# Designing a minibinder against RimI

The binder covers a surface of ribosomal protein S18 acetylase RimI where two helical stretches present mostly nonpolar side chains, bordered by charged residues and a polar loop. The binder itself has 63 residues and three helices. All structures and outcomes here are model predictions, not experimental results.

Target sequence: METPKIQVRSANLKDLPILLQYEQGVVTAERPFDPTIQKGPVNYYDLEALIQDEESCVAVAEVDGKVVASGFALVKKARHYLDHEDYAYFGFMYTDEAFRGQGLNALIIDFLKDWAYDKGLKEIRLTVYCDNIPAIKAYEKVGFKKHMVEMRLT

Starting binder sequence: GKYDFGLTKEDLAQFKAFLRRLHKEDGVTAEQAIYAFGSALNVTEEIAKDYLEENGVLDVFKQ

This is the structural model for those sequences.
């Protein structure tokens, strides 16, 4: 009996069909927190473009050669008065249900951190809906701290 | 309980209050809450449901 082989790597275009499914998984998970998301099918990202762009890293985790989790990092411009020019923005975190509880999200975050550091980015940010208490606590557990609150008047 | 996700009693009360509001105002279902919780914590829906039931969070949807 062999242990599962786990690998995290950059995505390629052959991953696009499964990544589109994971995108819908993220949208579905987020709808309760934002009732202004359009009803019906939506796409958050141009995943094909992000996979091919040097200023982004779309990462996948494989278990025994099967893609089962995703995440990305995007380079974003920092406000001009901060002590850093750019930062890495993380997102698109999703794990196939059958493969949850194995720490694949942490491995993807580590991979994306390495990518960001190799680009000279020291600042890493993400956004979480304020009512998504479980997600906030999950990210705090891996070292993120609350930074900004976006307020809306609708 | 048998799961430790770093959620305090206060965190769970806040999340429960949020779900009560969503259920009343937007018709959010237990299934949607379980899915969102599992996605956020990277756990299966079975574990998410078990944890939320154990902590009385899903009682929101029984009324």
């Amino acid at each position: 009996m062999e242990t599962p082989k786990i690998q995290v790597r950059s995505a390629n275009l052959k991953d696009l069909p499964i990544l589109l499914q994971y995108e819908q998984g993220v949208v579905t998970a987020e709808r309760p927190f934002d009732p202004t998301i359009q009803k019906g099918p939506v796409n958050y990202y141009d995943l094909e473009a992000l996979i091919q762009d040097e200023e982004s890293c779309v990462a996948v985790a494989e278990v025994d050669g099967k893609v089962v989790a995703s995440g990305f990092a995007l380079v974003k411009k920092a406000r001009h008065y901060l002590d850093h020019e750019d930062y890495a923005y993380f997102g698109f975190m999703y794990t196939d249900e059958a493969f949850r509880g194995q720490g694949l999200n942490a491995l993807i975050i580590d991979f994306l951190k390495d990518w960001a550091y190799d680009k000279g980015l020291k600042e890493i940010r993400l956004t979480v809906y304020c009512d998504n208490i479980p997600a906030i606590k999950a990210y705090e557990k891996v070292g993120f701290k609350k930074h900004m609150v976006e307020m809306r008047l609708t | 309980g048998k799961y430790d996700f770093g959620l305090t009693k206060e965190d769970l009360a806040q999340f429960k209050a949020f779900l009560r509001r969503l259920h009343k105002e937007d018709g959010v279902t237990a299934e949607q809450a379980i899915y969102a919780f599992g996605s956020a914590l990277n756990v299966t829906e079975e574990i998410a449901k078990d944890y939320l039931e154990e902590n009385g969070v899903l009682d929101v949807f029984k009324q």

Each variant is made from, and compared with, the working design, meaning the best binder so far. Mutations are always in the binder, and target residues are identified as such.

## 1. Gly38→Asp/Thr44→Tyr

Gly38 in helix 2 grazes target Arg100, and loop residue Thr44 rests on target Glu97. Does the Gly38→Asp/Thr44→Tyr variant hold onto the target as well as before?

No, it is predicted to hold on far less well. No reliable bound arrangement emerges, so contacts cannot explain the loss or assign it to either mutation.

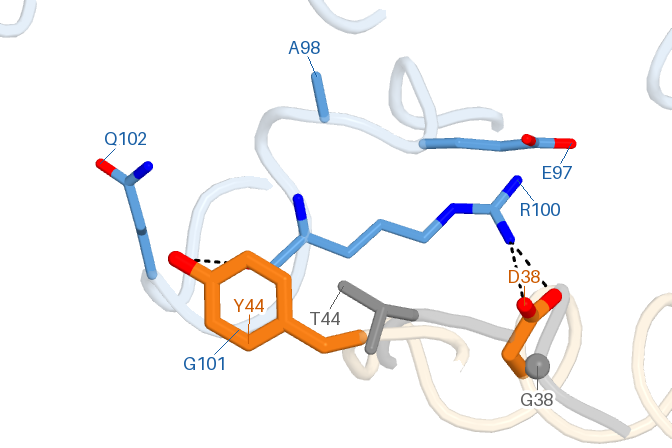
Gly38→Asp/Thr44→Tyr near target Glu97 and Arg100, with old side chains gray, new ones orange and target residues blue. Here and below, any dashes link polar atoms that lie close in one sampled model; the discussion ignores those that don't recur across predictions.

## 2. Gln14→Met/Gly38→Gln

Gln14 in helix 1 lies against target Ile133, while Gly38 skims target Arg100. Imagine a binder differing only by Gln14→Met/Gly38→Gln. How would its affinity compare?

Its predicted affinity is lower. Met14 keeps the contact, and Gln38 only brushes target Glu97 and Arg100. Binder Tyr35 gains contact with target Glu97, but binder Val43 and Glu45 lose their backbone hydrogen bonds to that loop. A long side chain at position 38 may unsettle this region.

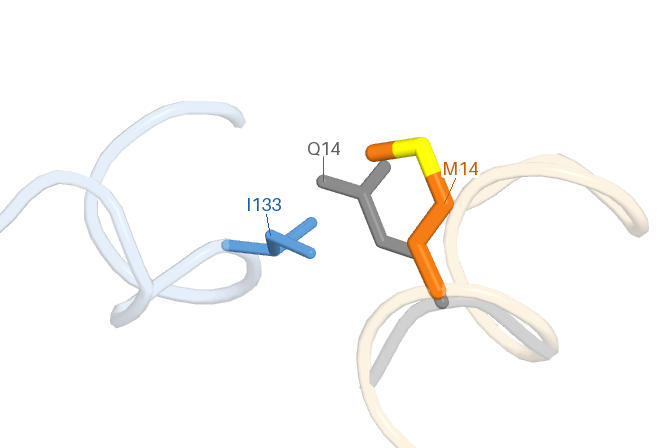
Gln14→Met beside target Ile133.

## 3. Gln14→Glu/Lys24→Arg

In helix 1, Gln14 touches target Ile133, whereas Lys24 has no lasting target contact. Does Gln14→Glu/Lys24→Arg hurt binding?

No, predicted binding is essentially unchanged. Glu14 still meets target Ile133, probably because glutamate closely matches glutamine in shape, and Arg24 finds no steady partner. Neither mutation is kept.

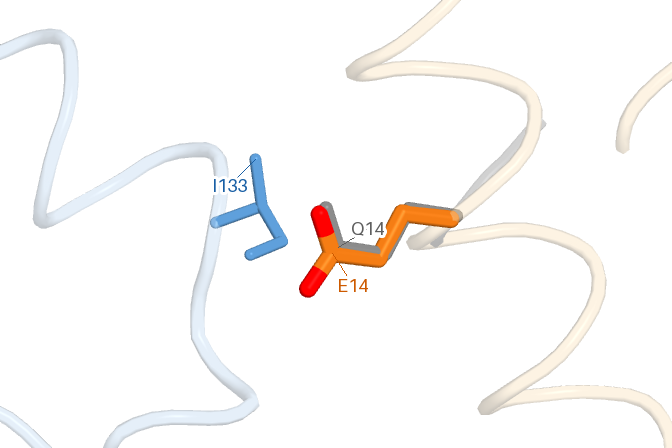
Gln14→Glu beside target Ile133.

## 4. Gln14→Glu/Asn42→Asp

Gln14 meets target Ile133. Loop residue Asn42 hydrogen-bonds to target Thr95 and Asn105, and its backbone pairs with that of target Gly101. Which way does binding move with Gln14→Glu/Asn42→Asp?

Downward, in the prediction. Glu14 keeps its contact, but Asp42 loses the hydrogen bond to target Asn105. Since Gln14→Glu is tolerated in variant 3, Asp42 is the likelier cause: aspartate adds charge and lacks asparagine's hydrogen-bond-donating amide.

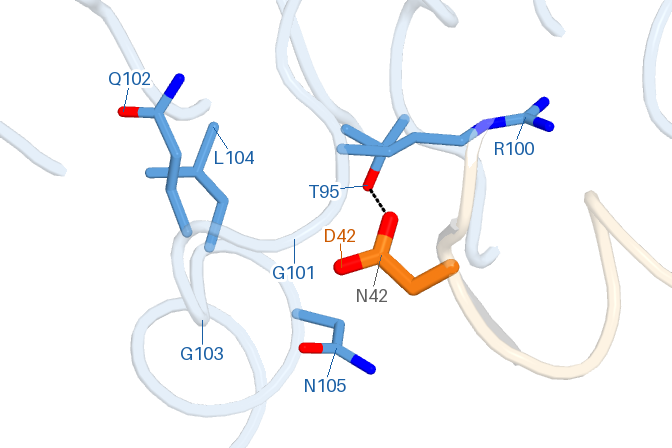
Asn42→Asp among target Thr95, Arg100, Gly101 and Asn105.

## 5. Ser39→Pro/Asn42→Gln

Ser39 in helix 2 lightly touches target Ala29, Tyr94 and Arg100, while Asn42 bonds to target Thr95, Gly101 and Asn105. Does the Ser39→Pro/Asn42→Gln variant hold on as well as before?

No, its predicted hold is much weaker, and no dependable complex is available to inspect. Proline may distort the helix, and glutamine may be too long for asparagine's hydrogen bonds, but the effects cannot be separated.

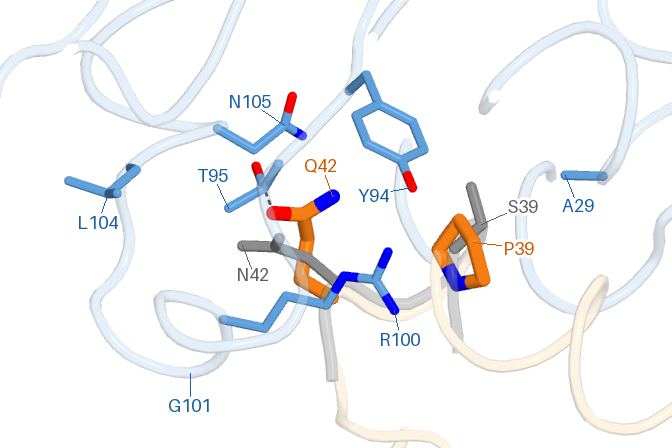
Ser39→Pro/Asn42→Gln with target Ala29, Tyr94, Thr95 and Asn105.

## 6. Phe15→Tyr/Asn42→Asp

Phe15 in helix 1 nestles against target Phe33, Ile133 and Pro134, and Asn42 bonds to target Thr95 and Asn105. Imagine making only Phe15→Tyr/Asn42→Asp. How would affinity compare?

Computed affinity is lower. Of those three nonpolar partners, Tyr15 retains only target Pro134, suggesting that its hydroxyl suits the patch poorly. Asp42 again lacks the bond to target Asn105, so both mutations may contribute.

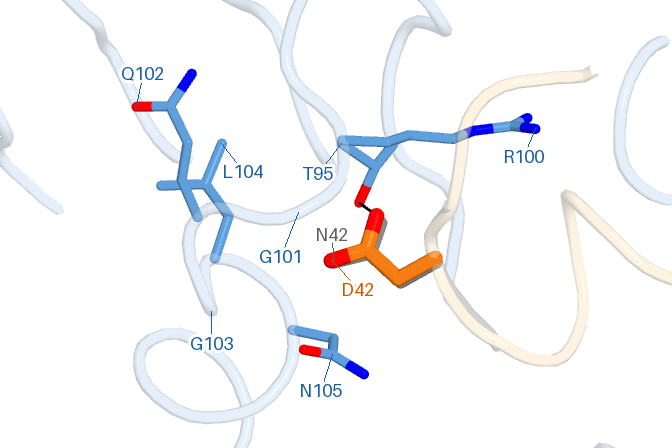
Asn42→Asp with target Thr95, Arg100, Gly101 and Asn105.

## 7. Ala40→Ile/Glu45→Leu

Ala40 in helix 2 sits on target Pro134 and Ala135. Glu45 in helix 3 makes a backbone hydrogen bond to target Glu97, despite their like charges. Does Ala40→Ile/Glu45→Leu hurt binding?

Yes, it hurts predicted binding. Leu45 keeps the bond without the repulsion, and Ile40 additionally reaches target Phe33 and Asn132. However, binder Ala36 loses target Phe33, so the bulkier isoleucine may disturb an already close fit.

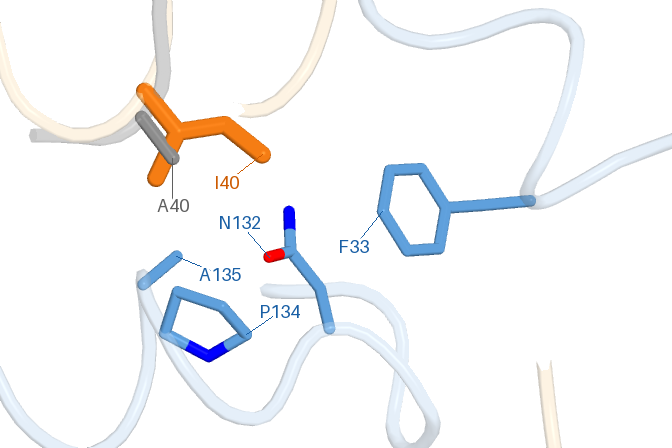
Ala40→Ile among target Phe33, Asn132, Pro134 and Ala135.

## 8. Asp11→Tyr/Arg21→Lys

Helix 1 carries two salt bridges, from Asp11 to target Lys137 and from Arg21 to target Asp131. Which way does binding move with Asp11→Tyr/Arg21→Lys?

Sharply downward, as modelled. Tyr11 touches target Ile133 and hydrogen-bonds to target Lys137 but carries no charge, while Lys21 has no stable target contact. Losing both bridges probably explains the drop, though their separate shares are unknown.

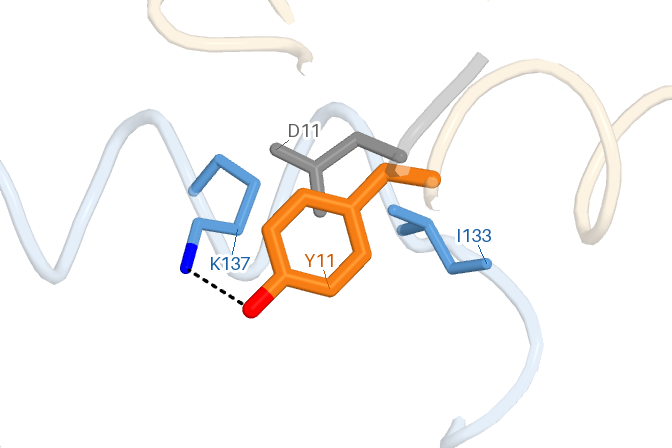
Asp11→Tyr beside target Ile133 and Lys137.

## 9. Asp26→Val/Gly38→Ala

Asp26 in helix 1 just reaches target Pro35, and Gly38 grazes target Arg100. Does the Asp26→Val/Gly38→Ala variant hold on as well as before?

Yes, and it is predicted to hold on even better, becoming the working design. The contacts are unchanged and do not explain the gain. Alanine may steady helix 2 better than flexible glycine, or valine may suit the nearby proline better than a charged group.

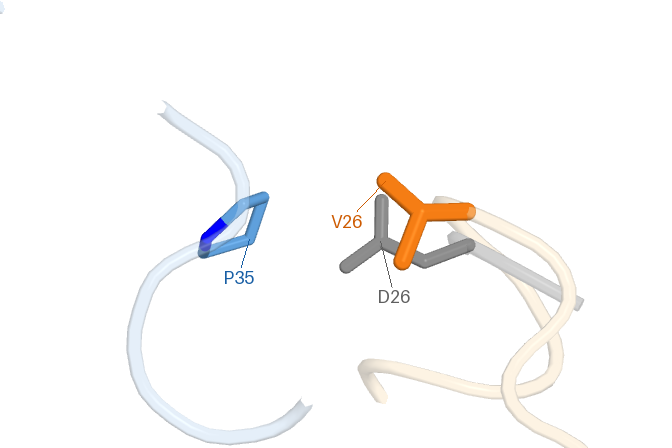
Asp26→Val beside target Pro35.

## 10. Leu41→Phe/Asn42→Asp

Leu41 in helix 2 leans on target Pro134, and Asn42 bonds to target Thr95 and Asn105. Imagine the new working design with Leu41→Phe/Asn42→Asp. How would its affinity compare?

Predicted affinity is far lower. Phe41 extends to target Lys137 and Ala138, but Asp42 loses both side-chain hydrogen bonds. The larger ring apparently fails to compensate and may even displace its neighbour.

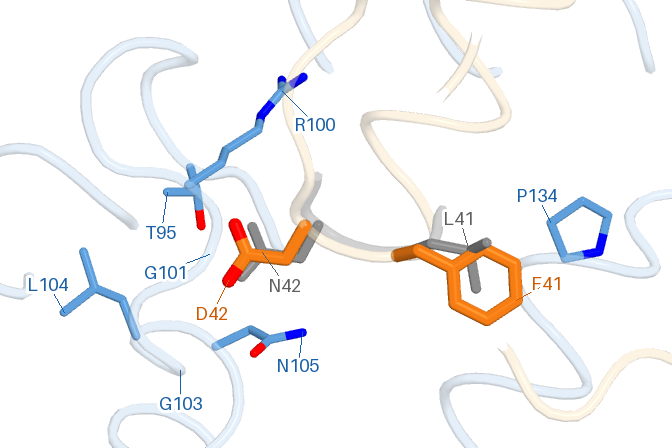
Leu41→Phe/Asn42→Asp with target Thr95, Asn105 and Pro134.

## 11. Phe37→Val/Ser39→His

In helix 2, Phe37 rests on target Pro134, while Ser39 brushes target Ala29 and Arg100. Does Phe37→Val/Ser39→His hurt binding?

No, it helps predicted binding, and both mutations join the working design. His39 settles against target Ala29 and Tyr94 and hydrogen-bonds to the backbone of target Met93, plausibly filling space that serine leaves empty. Val37 largely withdraws from target Pro134, which binder Leu7 now contacts. Either mutation could contribute.

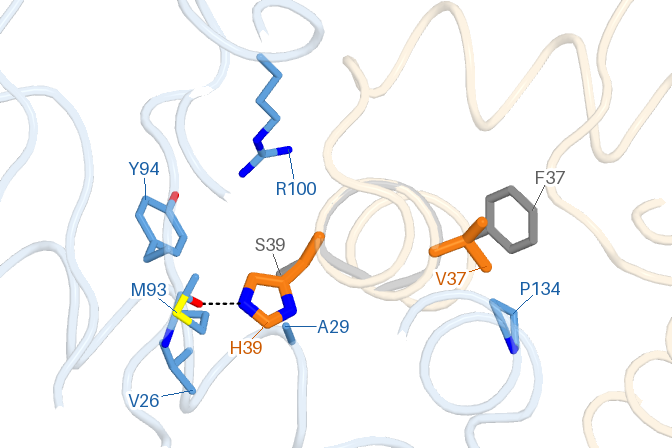
Phe37→Val/Ser39→His with target Ala29, Met93, Tyr94 and Pro134.

## 12. Asp11→Ile/Phe15→Ile

Asp11 touches target Ile133 and pairs with target Lys137, while Phe15 spans target Phe33, Ile133 and Pro134. Which way does binding move with Asp11→Ile/Phe15→Ile?

Steeply downward, by prediction. Ile11 loses the salt bridge and target Ile133, and Ile15 no longer reaches target Phe33. Nonpolar character alone seems a poor substitute for a matched charge and a broad aromatic ring.

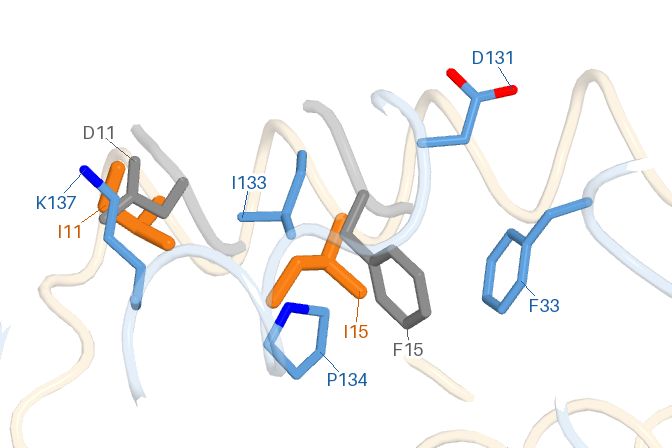
Asp11→Ile/Phe15→Ile with target Phe33, Ile133, Pro134 and Lys137.

## 13. Phe15→Arg/Val43→Glu

Phe15 covers the target's nonpolar patch, and the backbone of loop residue Val43 bonds to target Arg100. Does the Phe15→Arg/Val43→Glu variant hold on as well as before?

No, its modelled hold is far weaker. Glu43 preserves the backbone bond, but Arg15 merely skims target Pro134, and binder Asp11 and Asn42 each lose some packing. Trading the ring for a charge at a nonpolar patch is the likely main cost.

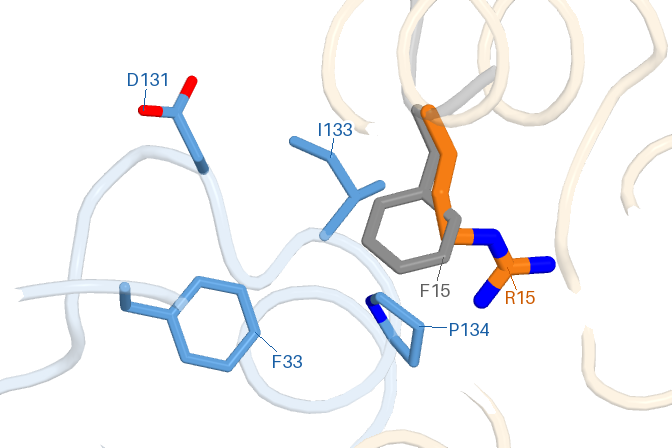
Phe15→Arg with target Phe33, Ile133 and Pro134.

## 14. Val37→Met/Val43→Gln

Val37 scarcely meets target Pro134, and Val43 bonds through its backbone to target Arg100. Imagine a version differing only by Val37→Met/Val43→Gln. How would its affinity compare?

Expected affinity is lower. Gln43 keeps the bond and Met37 presses on target Pro134, but binder Ala36 loses target Ala29. Extra bulk at position 37 may shift how helix 2 sits.

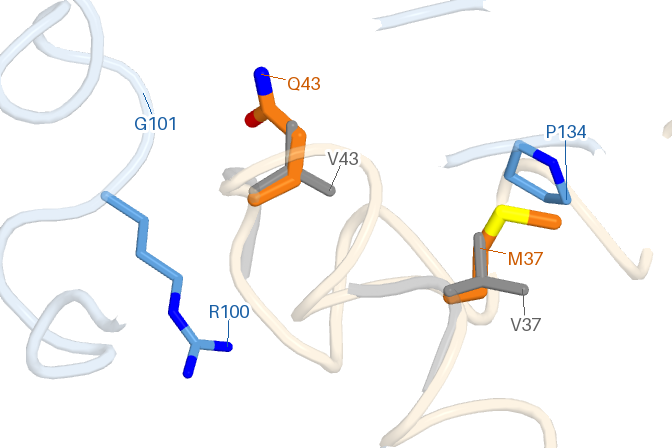
Val37→Met/Val43→Gln with target Arg100, Gly101 and Pro134.

## 15. Gln14→Glu/Asp50→Glu

Gln14 lies against target Ile133, while Asp50 in helix 3 has no persistent target contact. Does Gln14→Glu/Asp50→Glu hurt binding?

No, computed binding stays about the same, and the working design stands. Glu14 keeps its contact and Glu50 gains none, consistent with conservative changes at tolerant positions.

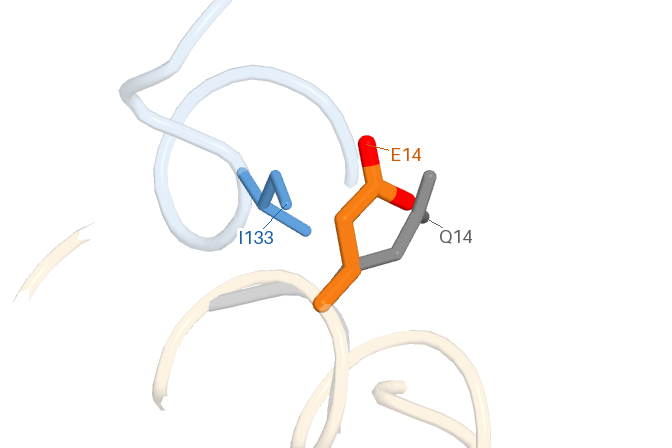
Gln14→Glu next to target Ile133.

## 16. Asp11→Pro/Ala36→Leu

Asp11 pairs with target Lys137, and Ala36 in helix 2 fits against target Ala29 and Phe33. Which way does binding move with Asp11→Pro/Ala36→Leu?

Predicted binding moves downward. Pro11 gives up the salt bridge. Leu36 adds target Pro32, but binder Phe15 loses target Phe33 and binder Tyr35 loses its hydrogen bond to target Tyr94. Crowding by leucine may compound the missing charge.

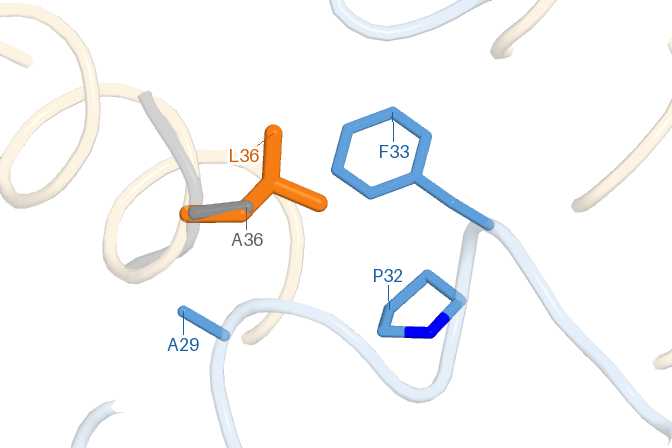
Ala36→Leu among target Ala29, Pro32 and Phe33.

## 17. Phe5→Tyr/Val37→Phe

Loop residue Phe5 grazes target Lys137, and Val37 grazes target Pro134. Does the Phe5→Tyr/Val37→Phe variant hold on as well as before?

No, it is predicted to hold on less well. Tyr5 only brushes target Lys137 and Lys141. Phe37 regains target Pro134, while binder Leu7 shifts from there to target Ile133. Together with variants 11 and 14, this suggests that a smaller residue suits position 37, although no variant isolates it.

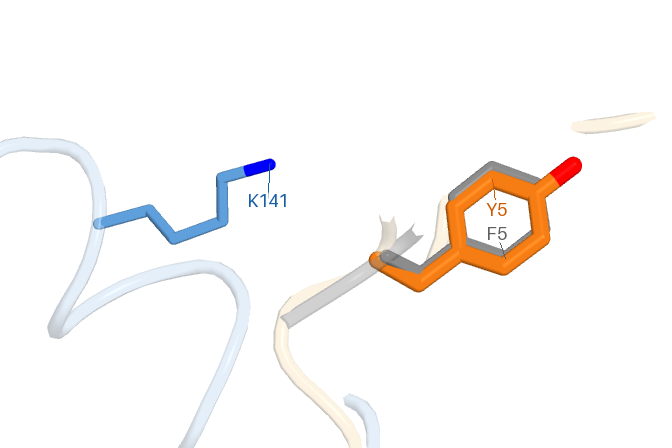
Phe5→Tyr near target Lys141.

## 18. Gly6→Glu/Gln14→Trp

Loop residue Gly6 lightly touches target Lys137, and Gln14 meets target Ile133. Imagine changing only Gly6→Glu/Gln14→Trp. How would affinity compare?

Modelled affinity is lower. Trp14 keeps its contact, and Glu6 finds no steady partner. Binder Asp4 gains a salt bridge to target Lys141, but binder Leu7 leaves target Lys137. Replacing glycine may reshape the loop, or tryptophan may be too bulky.

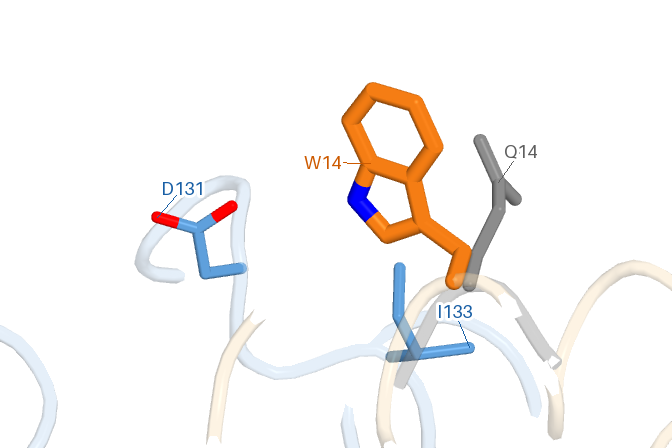
Gln14→Trp near target Asp131 and Ile133.

## 19. Phe5→Leu/Phe18→Tyr

Phe5 skims target Lys137, while Phe18 in helix 1 lies on target Phe33 and Asp131. Does Phe5→Leu/Phe18→Tyr hurt binding?

No, predicted binding is essentially unchanged, and neither mutation is kept. Leu5 has no lasting contact. Tyr18 trades target Phe33 for target Ile133, while binder Leu22 moves from target Pro32 onto target Phe33, perhaps balancing the exchange.

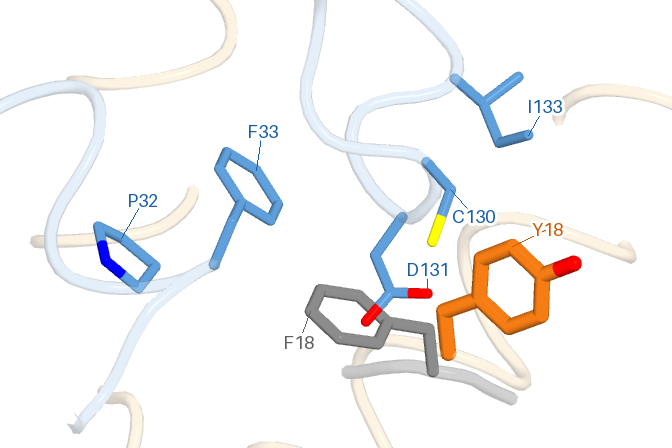
Phe18→Tyr with target Pro32, Phe33, Asp131 and Ile133.

## What RimI wants from a binder

The best design overall is variant 11, carrying Asp26→Val/Phe37→Val/Gly38→Ala/Ser39→His. It is predicted to bind far better than the start, with a confidently modelled interface.

Final binder sequence: GKYDFGLTKEDLAQFKAFLRRLHKEVGVTAEQAIYAVAHALNVTEEIAKDYLEENGVLDVFKQ

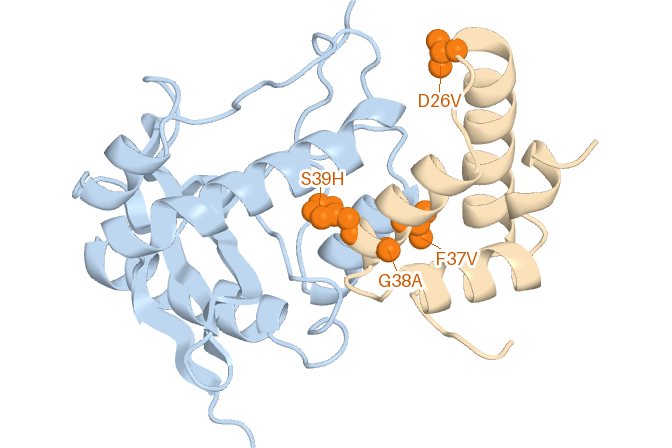
The final complex, with the target pale blue, the binder pale orange and side chains that differ from the start as orange spheres.

Because mutations come in pairs, preferences at single positions are inferences. On binder helix 1, the predictions favor phenylalanine at 15, spanning target Phe33, Ile133 and Pro134, and aspartate at 11, opposite target Lys137. Position 14 tolerates glutamate, and 18 tolerates tyrosine. The role of binder Arg21 is less certain, since its salt bridge is absent from the final interface.

On helix 2, they favor compact residues: alanine at 36, 38 and 40, and valine at 37. Position 39 has room for histidine, which offers both packing and a hydrogen bond to the target backbone. Binder Tyr35, never varied, bonds to target Gly25 and Tyr94, and binder Leu41 covers target Pro134. In the following loop, the predictions favor asparagine at 42 for bonding to target Thr95 and Asn105, supported by backbone bonds from binder positions 42, 43 and 45.

The predictions argue against aspartate at 42, replacing the phenyl ring at 15, removing the charge at 11, and introducing proline into the contact helices. They also disfavor bulk at the compact positions of helix 2, where a larger side chain can gain contacts while its neighbours lose theirs.